Fitting a nanobody to a mixed polar and nonpolar site on NADH-quinone reductase subunit F

A surface that mixes greasy side chains with charges and exposed backbone poses an awkward chemical problem. A binder gains by burying the nonpolar parts, but each polar group it covers loses water and needs a new partner. The target here, Na(+)-translocating NADH-quinone reductase subunit F from Negativicutes, offered such a site, with methionine, leucine and phenylalanine lying among glutamates and lysines on strands and neighboring helices.

The target sequence was: MPQLMTKEEIHEFGLQILSRYLEANAYEIEMMHPNMQMFPHIIAKKNGQLVFIIAATDVYPNKGSFADSEKAALLENAAKFDAQAACAYLGIANAAGAKAKDKELCGKAYKNANFLTDFGGLEFIYFKD

The starting nanobody was: QVQLVESGGGLVQAGGSLRLSCTASGYTGPLNSMAWYRQAPGKERELVAAIFKGGSKIYADSVKGRFTISRDNTKNTVSLQMDSLKPEDTAVYYCNAFDLFSPSSPYDFFWGQGTQVTVSS

Computed backbone of the complex, before any changes:
């Protein structure tokens, strides 16, 4: 039986997707931490502005998400450095499942499978007021 | 095998100074970034200061004007000069280093073992 990716492997795959997006959108990656619990996951810069980024990746039918407390903690941390804060919410689906119109297979994140990705860009967060 | 070796921690009274140093031994190329983190008992590890590839520096607001990060790229050594120390600066301080060849390539990141800084009132 083919092996499923672990949560850590899915997260690292999502960071690769995000890294390519950042470079394609003129961000310079200054630091990266692959540990899911180590916020921020990426420190990037664009036009002299620092951005602290957390990323969450999940498998079809789900998409990555963060609790409000996690977003608040990121925003407070970024403010200590005069940095913007952003979330990246990523989804992946097994491409063989999509081709076969098989929803169960879409959710099987097998190692070495091809994946469709769902990522709408950075979602910046701010202090309210 | 790459190792980050910290030194310079210790016990100091409030208002005093310490200088931390960290060398990335066994790494043969320049590193993108070097940084200092700290962790107080019962708290999460937090970024204190970083120095990036182009020489730009960032500091947490709680240490601005008191701490100075610097590095010697020829030796892959980062230092943290800590002045006007306060009891709230008490923590284990960790050296961190990061290098990225491209977004699609493997990256290297390293942690030191940590060095204790204790600031008594």
């Amino acid at each position: 039986m083919p092996q499923l990716m672990t949560k850590e492997e899915i997260h690292e795959f999502g960071l690769q997707i995000l890294s390519r997006y950042l470079e394609a959108n003129a961000y310079e990656i200054e630091m990266m931490h692959p540990n899911m619990q180590m916020f921020p996951h990426i420190i990037a810069k664009k036009n002299g502005q620092l951005v602290f980024i957390i990323a969450a990746t999940d498998v079809y039918p789900n998409k990555g998400s963060f609790a409000d407390s996690e977003k608040a903690a990121l925003l407070e941390n970024a403010a200590k450095f005069d940095a913007q804060a952003a979330c990246a919410y990523l989804g992946i689906a097994n491409a063989a499942g999509a081709k076969a119109k098989d929803k169960e297979l879409c959710g099987k994140a097998y190692k070495n499978a091809n994946f469709l990705t769902d990522f709408g860009g950075l979602e910046f967060i701010y202090f309210k007021d | 095998q790459v190792q980050l070796v910290e030194s310079g921690g210790g016990l100091v009274q409030a208002g005093g100074s310490l200088r931390l140093s960290c060398t990335a031994s066994g790494y043969t190329g320049p590193l993108n970034s070097m940084a200092w983190y700290r962790q107080a008992p019962g708290k999460e590890r937090e970024l204190v200061a970083a120095i990036f590839k182009g020489g730009s520096k960032i500091y947490a607001d709680s240490v601005k004007g008191r701490f100075t990060i610097s590095r010697d790229n020829t030796k892959n050594t980062v230092s943290l000069q800590m002045d006007s120390l306060k009891p709230e600066d008490t923590a284990v301080y960790y050296c961190n280093a990061f290098d990225l060849f491209s977004p699609s390539s493997p990256y290297d990141f390293f942690w030191g073992q940590g060095t204790q800084v204790t600031v008594s009132s």

Nothing was measured in a lab, so every structure and outcome below is a computed prediction. Residues are numbered sequentially along each chain, with no antibody numbering scheme.

In the starting model, the nanobody's S33, A35, F52, F98 and L100 gathered along the target strand running from I29 to H33. CDR3 also reached the target helix carrying S19 and E23, while framework residues met the target's H33, M38, K80 and F81. Each candidate was made from the current lead, meaning the best design up to that point, and compared with it.

P106L, in CDR3, was favored by the calculation over the starting design. Neither proline nor leucine held a steady contact with the target, but two hydrogen bonds appeared nearby, from binder S102 to target E23 and from binder S105 to target S19. Proline restricts the backbone, so replacing it may have let the loop settle against the helix. This candidate became the current lead.

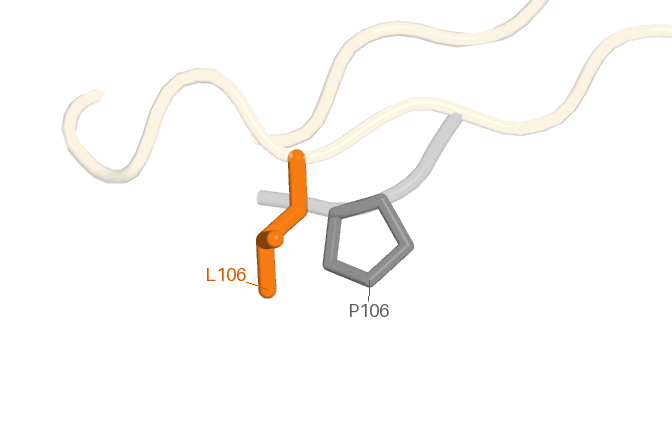
The P106L site, with the old side chain in gray and the new one in orange; target residues, blue in the close-ups, are too distant to appear here. The close-ups each come from a single predicted structure, whose polar contacts are dashed; a bond that most other predictions lack is treated as absent in the text.

Y107R, one position further along CDR3, was disfavored. The tyrosine had rested against target M32 and P34, whereas arginine found no lasting partner. Binder F98 also lost its packing on target I29 and E30, and binder S102 lost its bond to E23. A flexible, charged side chain was probably a poor substitute for a ring on this nonpolar patch, and Y107 stayed.

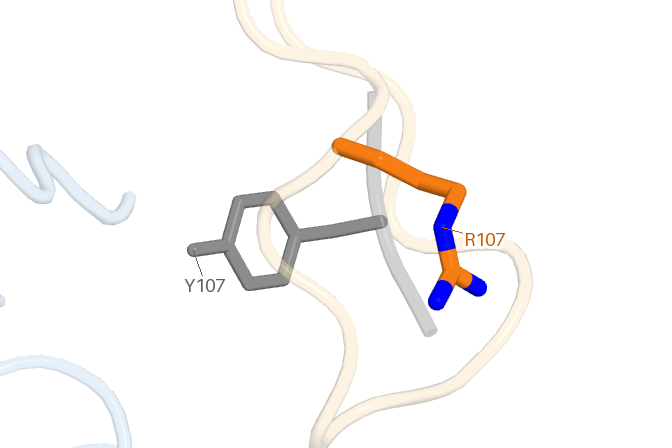
Y107R, with the old binder laid onto the new pose and no target residue near enough to draw.

The calculation strongly disfavored A50W+F52R, a pair in CDR2. In the current lead, A50 only grazed target M31, and F52 lay against E30 and M31. The candidate could not be placed reliably on the target, so its contacts were unknown. Tryptophan may have crowded a small space, or arginine may have failed to replace the ring's packing, but the two effects could not be separated.

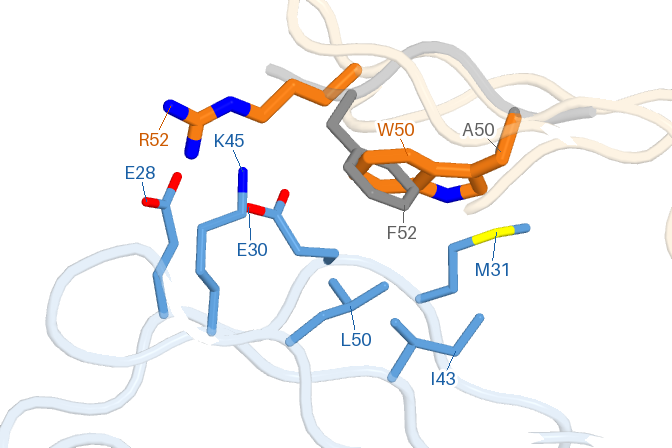
A50W+F52R laid onto the earlier design's pose, beside target E28, E30, M31, I43, K45 and L50.

F52P on its own was also strongly disfavored. It removed the CDR2 ring that had covered target M31 and part of E30, and no dependable binding arrangement emerged. Proline offers much less surface and also constrains the backbone, so lost packing and a distorted loop were both plausible causes.

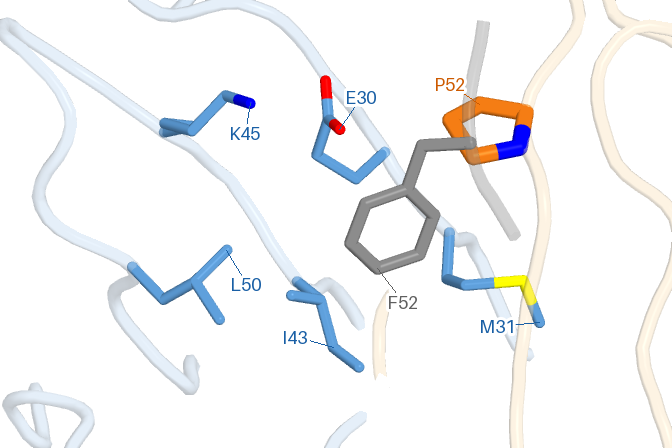
F52P, shown with target E30, M31, I43, K45 and L50.

The CDR3 candidate F98L+S102N came out heavily disfavored. F98 had spanned the target strand from I29 through M32, and S102 had hydrogen bonded to target E23. With both replaced, the modelled complex became too uncertain to read. Leucine keeps the hydrophobicity but lacks the broad, flat face of phenylalanine, while asparagine puts its polar groups further out than serine does. Either could have spoiled the fit.

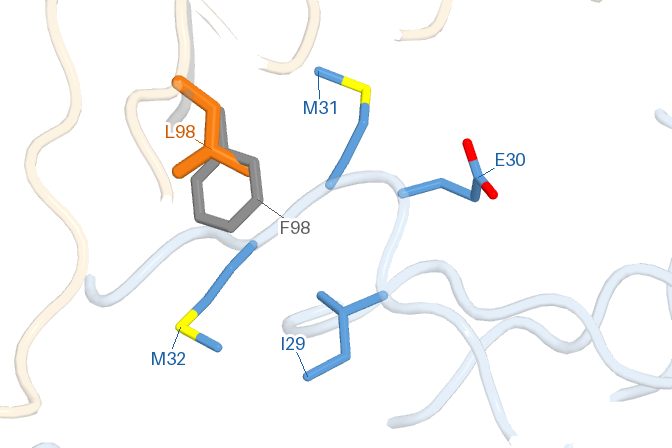
The F98L mutation beside target I29, E30, M31 and M32.

F98I, with binder S102 left intact, was disfavored by a wide margin. Where phenylalanine had lain along target I29 to M32, isoleucine gave no trustworthy pose. A change at this CDR3 position was therefore enough to upset the prediction, which suggested that the strand needed the reach and shape of a ring as well as a nonpolar partner.

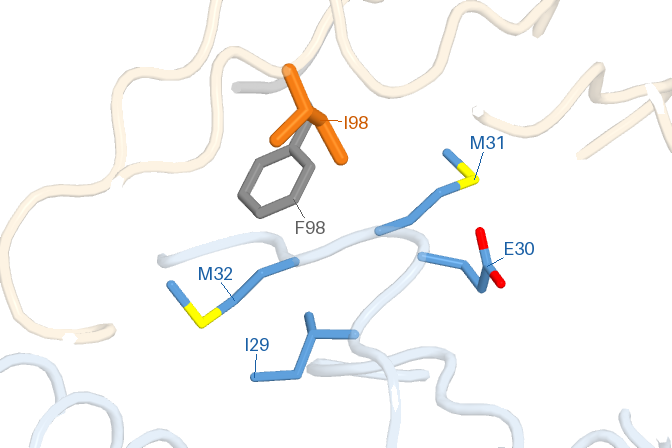
F98I and the target stretch from I29 to M32.

In CDR1, N32Q+A35G was strongly disfavored. N32 had only brushed target I29 and E30, and the longer glutamine did pack against E30. Glycine, however, gave up the alanine's contact with target M31, and binder I58 came away from target L50. Lost packing or a looser backbone may have outweighed the new contact, although the glutamine could also have been at fault.

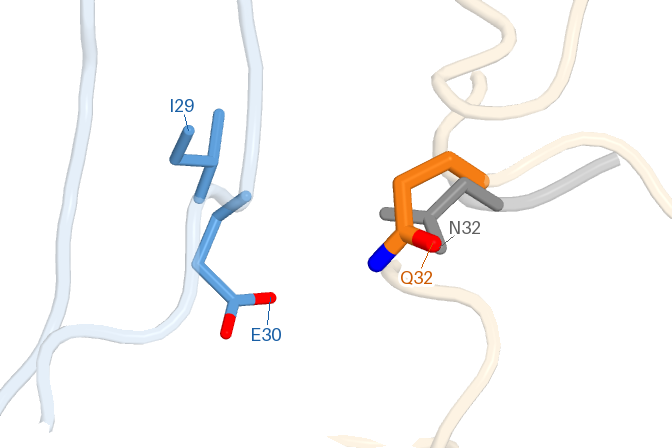
The N32Q mutation next to target I29 and E30.

S33N, also in CDR1, was sharply disfavored by the calculation. Serine had formed a hydrogen bond to the backbone of target E30, and the asparagine candidate had no reliable placement. A strand's backbone has little freedom to move toward or away from a partner, so the larger amide probably did not fit where the short hydroxyl had.

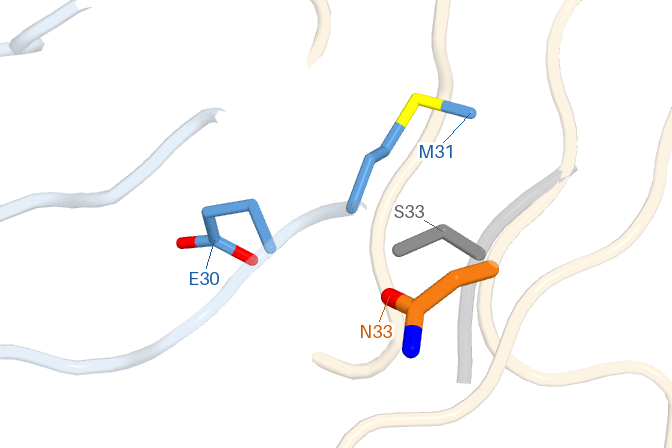
S33N laid onto the earlier design's pose, with target E30 and M31.

A35P was strongly disfavored as well. The methyl group of this CDR1 alanine had sat against target M31, but with proline the docking became uncertain. This position normally lies in a strand of the nanobody fold, where proline removes a backbone hydrogen bond donor. The damage may thus have been to the binder's own structure.

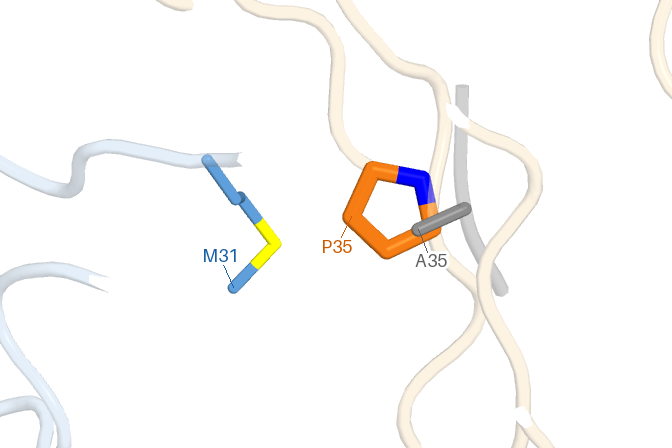
A35P, drawn with target M31.

S102Y+S104W, which put two aromatic rings into CDR3, was heavily disfavored. Tyrosine leaned on target E23 in place of the serine's hydrogen bond. Tryptophan packed against target S19 and R20, where S104 had scarcely reached R20. Meanwhile, binder F98 lost contact with target I29. The added bulk may have covered polar groups without satisfying them and shifted the loop, though neither mutation was tested alone.

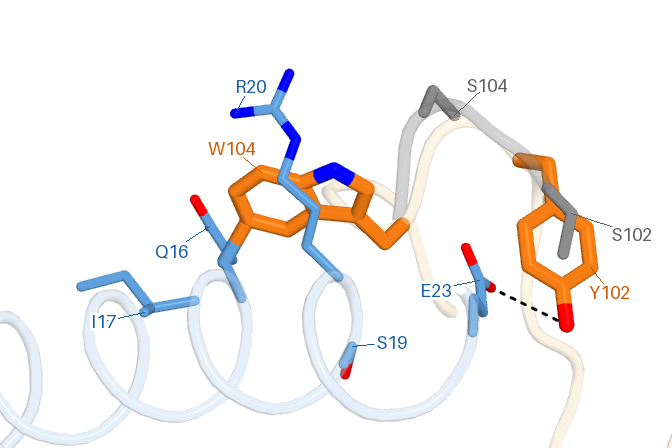
S102Y+S104W facing target Q16, I17, S19, R20 and E23.

Next came S105R, in the same loop, and the calculation disfavored it. Serine had hydrogen bonded to target S19, while arginine made no consistent contact, and the bond from binder S102 to target E23 disappeared too. Both bonds that had arrived with P106L were gone, suggesting that this stretch of CDR3 engaged the helix as a unit. The current lead still carried only P106L.

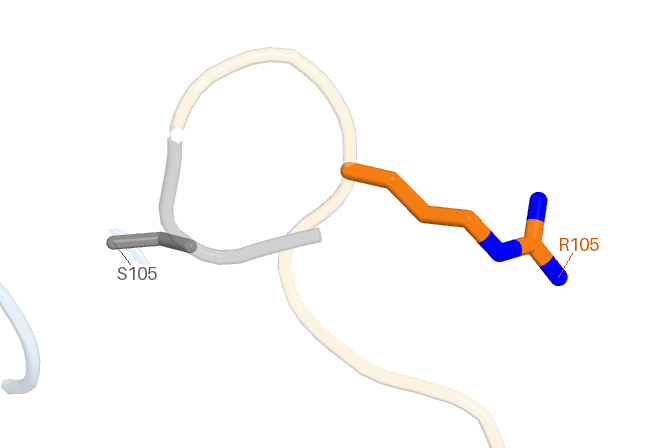
S105R, with the old binder laid onto the new pose and no target residue within drawing range.

S56D+L100Y, pairing a CDR2 mutation with one in CDR3, was favored. Aspartate turned the serine's hydrogen bond with target K45 into a salt bridge. Leucine had packed only on target I29, whereas tyrosine reached S19, E23, I29 and M32 and hydrogen bonded to E23. Elsewhere, binder F52 gained packing on target L50, and binder S105 lost its bond to S19.

Both mutations made chemical sense, as an acid complements lysine and a ring tipped with a hydroxyl suits the junction of nonpolar strand residues and a polar helix face. Their individual contributions were unresolved, and both joined P106L in the current lead.

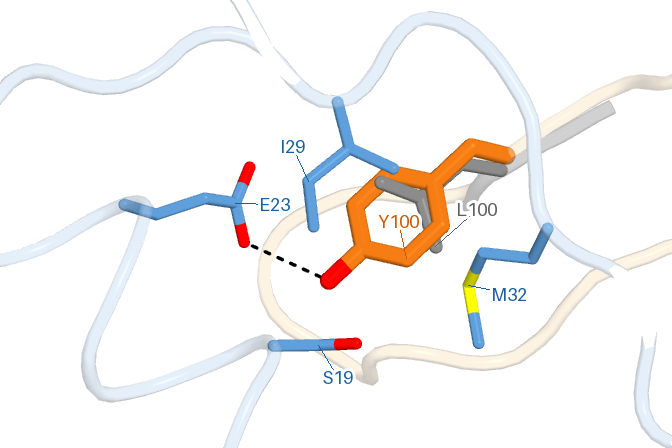
The L100Y mutation among target S19, E23, I29 and M32.

F109N, near the end of CDR3, was favored by the calculation. Phenylalanine had rested on target P34, while asparagine made hydrogen bonds to target H33 and the backbone of M32. Binder Y100 and S105 each gained a bond to target S19. In exchange, binder N32 lost a bond it had by then formed to the backbone of target E30, and binder A35 and Y37 stopped packing on target M31. Satisfying the strand's polar groups was apparently worth more here than the ring's packing, and N109 was carried forward.

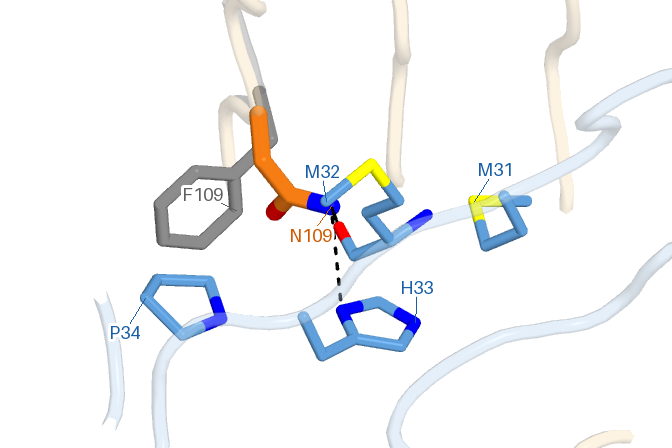
F109N alongside target M31, M32, H33 and P34.

I58G, in CDR2, was strongly disfavored. Isoleucine had bridged target L50 and F81, but glycine made only glancing contact with F81. Binder A35 regained its packing on target M31, and the backbone of binder K53 bonded to target E30, without making up the loss. Deleting the side chain probably left a hydrophobic patch poorly covered and may have loosened the binder's backbone.

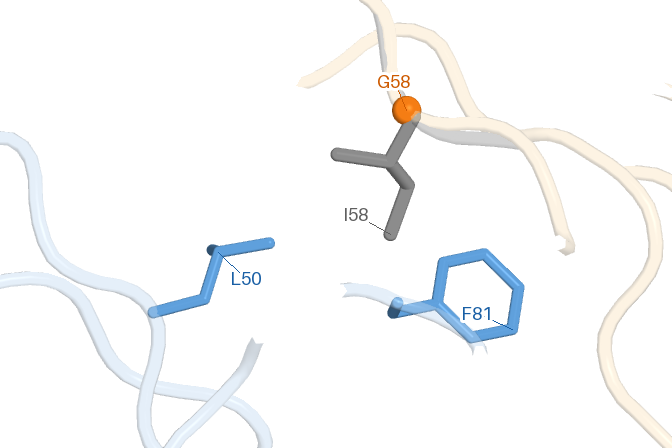
I58G opposite target L50 and F81.

F52Y+F98G followed, and the calculation heavily disfavored it. In the current lead, F52 in CDR2 lay against target E30 and L50, and F98 in CDR3 covered I29 through M32. The candidate yielded no credible complex. Given the result for F98I, removing that side chain entirely was a likely cause, so this pair said little about whether position 52 could accept tyrosine.

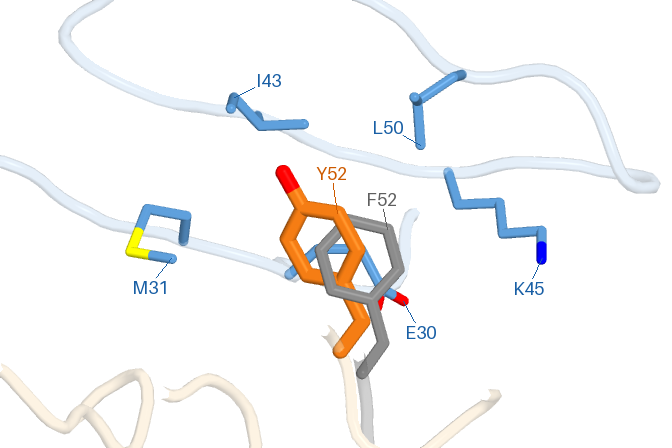
The F52Y mutation with target E30, M31, I43, K45 and L50.

F52N was disfavored by a large margin. Asparagine formed a hydrogen bond to target E30, and binder A35 again touched target M31, but the CDR2 ring's packing on E30 and L50 was gone. The same substitution had been favored at position 109, so its value depended on the surroundings. At position 52, nonpolar coverage seemed to matter more than a new hydrogen bond, and the phenylalanine was kept.

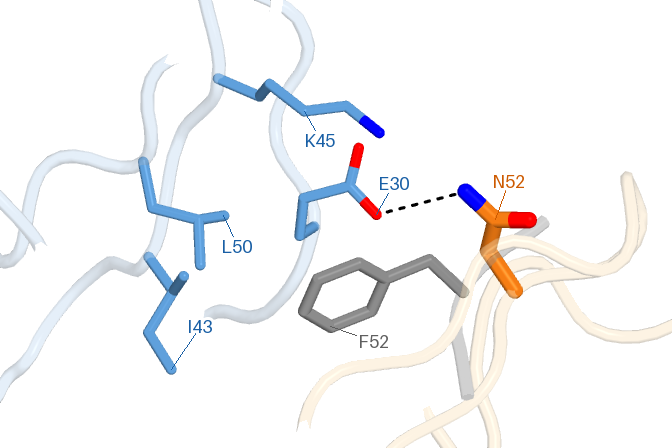
F52N beside target E30, I43, K45 and L50.

The best design overall was P106L+S56D+L100Y+F109N. The calculation strongly favored it over the starting nanobody, and its interface was predicted with confidence.

Its sequence was: QVQLVESGGGLVQAGGSLRLSCTASGYTGPLNSMAWYRQAPGKERELVAAIFKGGDKIYADSVKGRFTISRDNTKNTVSLQMDSLKPEDTAVYYCNAFDYFSPSSLYDNFWGQGTQVTVSS

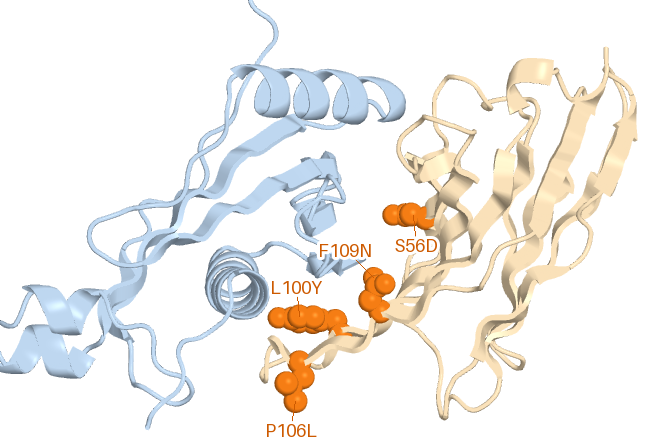
The whole final complex, with the target in pale blue, the binder in pale orange and the side chains changed by P106L+S56D+L100Y+F109N as orange spheres.

Taken together, the predictions favored a binder with a well-shaped nonpolar core: aromatic F98 along the target's I29 to M32 strand, F52 against E30 and L50, aliphatic I58 across L50 and F81, and Y107 on M32 and P34. The framework supported that core, with binder Y37, R45 and W111 around target H33 and M38, and binder E46, L47, A60 and D61 around target K80 and F81, although none of those positions was varied.

Around the core, the predictions favored polar groups sized to their partners. Binder S33 and N109 met the strand's backbone, while Y100, S102 and S105 met the helix at S19 and E23. Binder D56, tested only together with Y100, paired with target K45, and leucine was preferred to proline at 106 despite making no steady contact. The changes to avoid, by these predictions, were trimming the core side chains, putting proline at 35 or 52, putting arginine at 105 or 107, enlarging serine 33, and adding bulky rings at 102 and 104 together.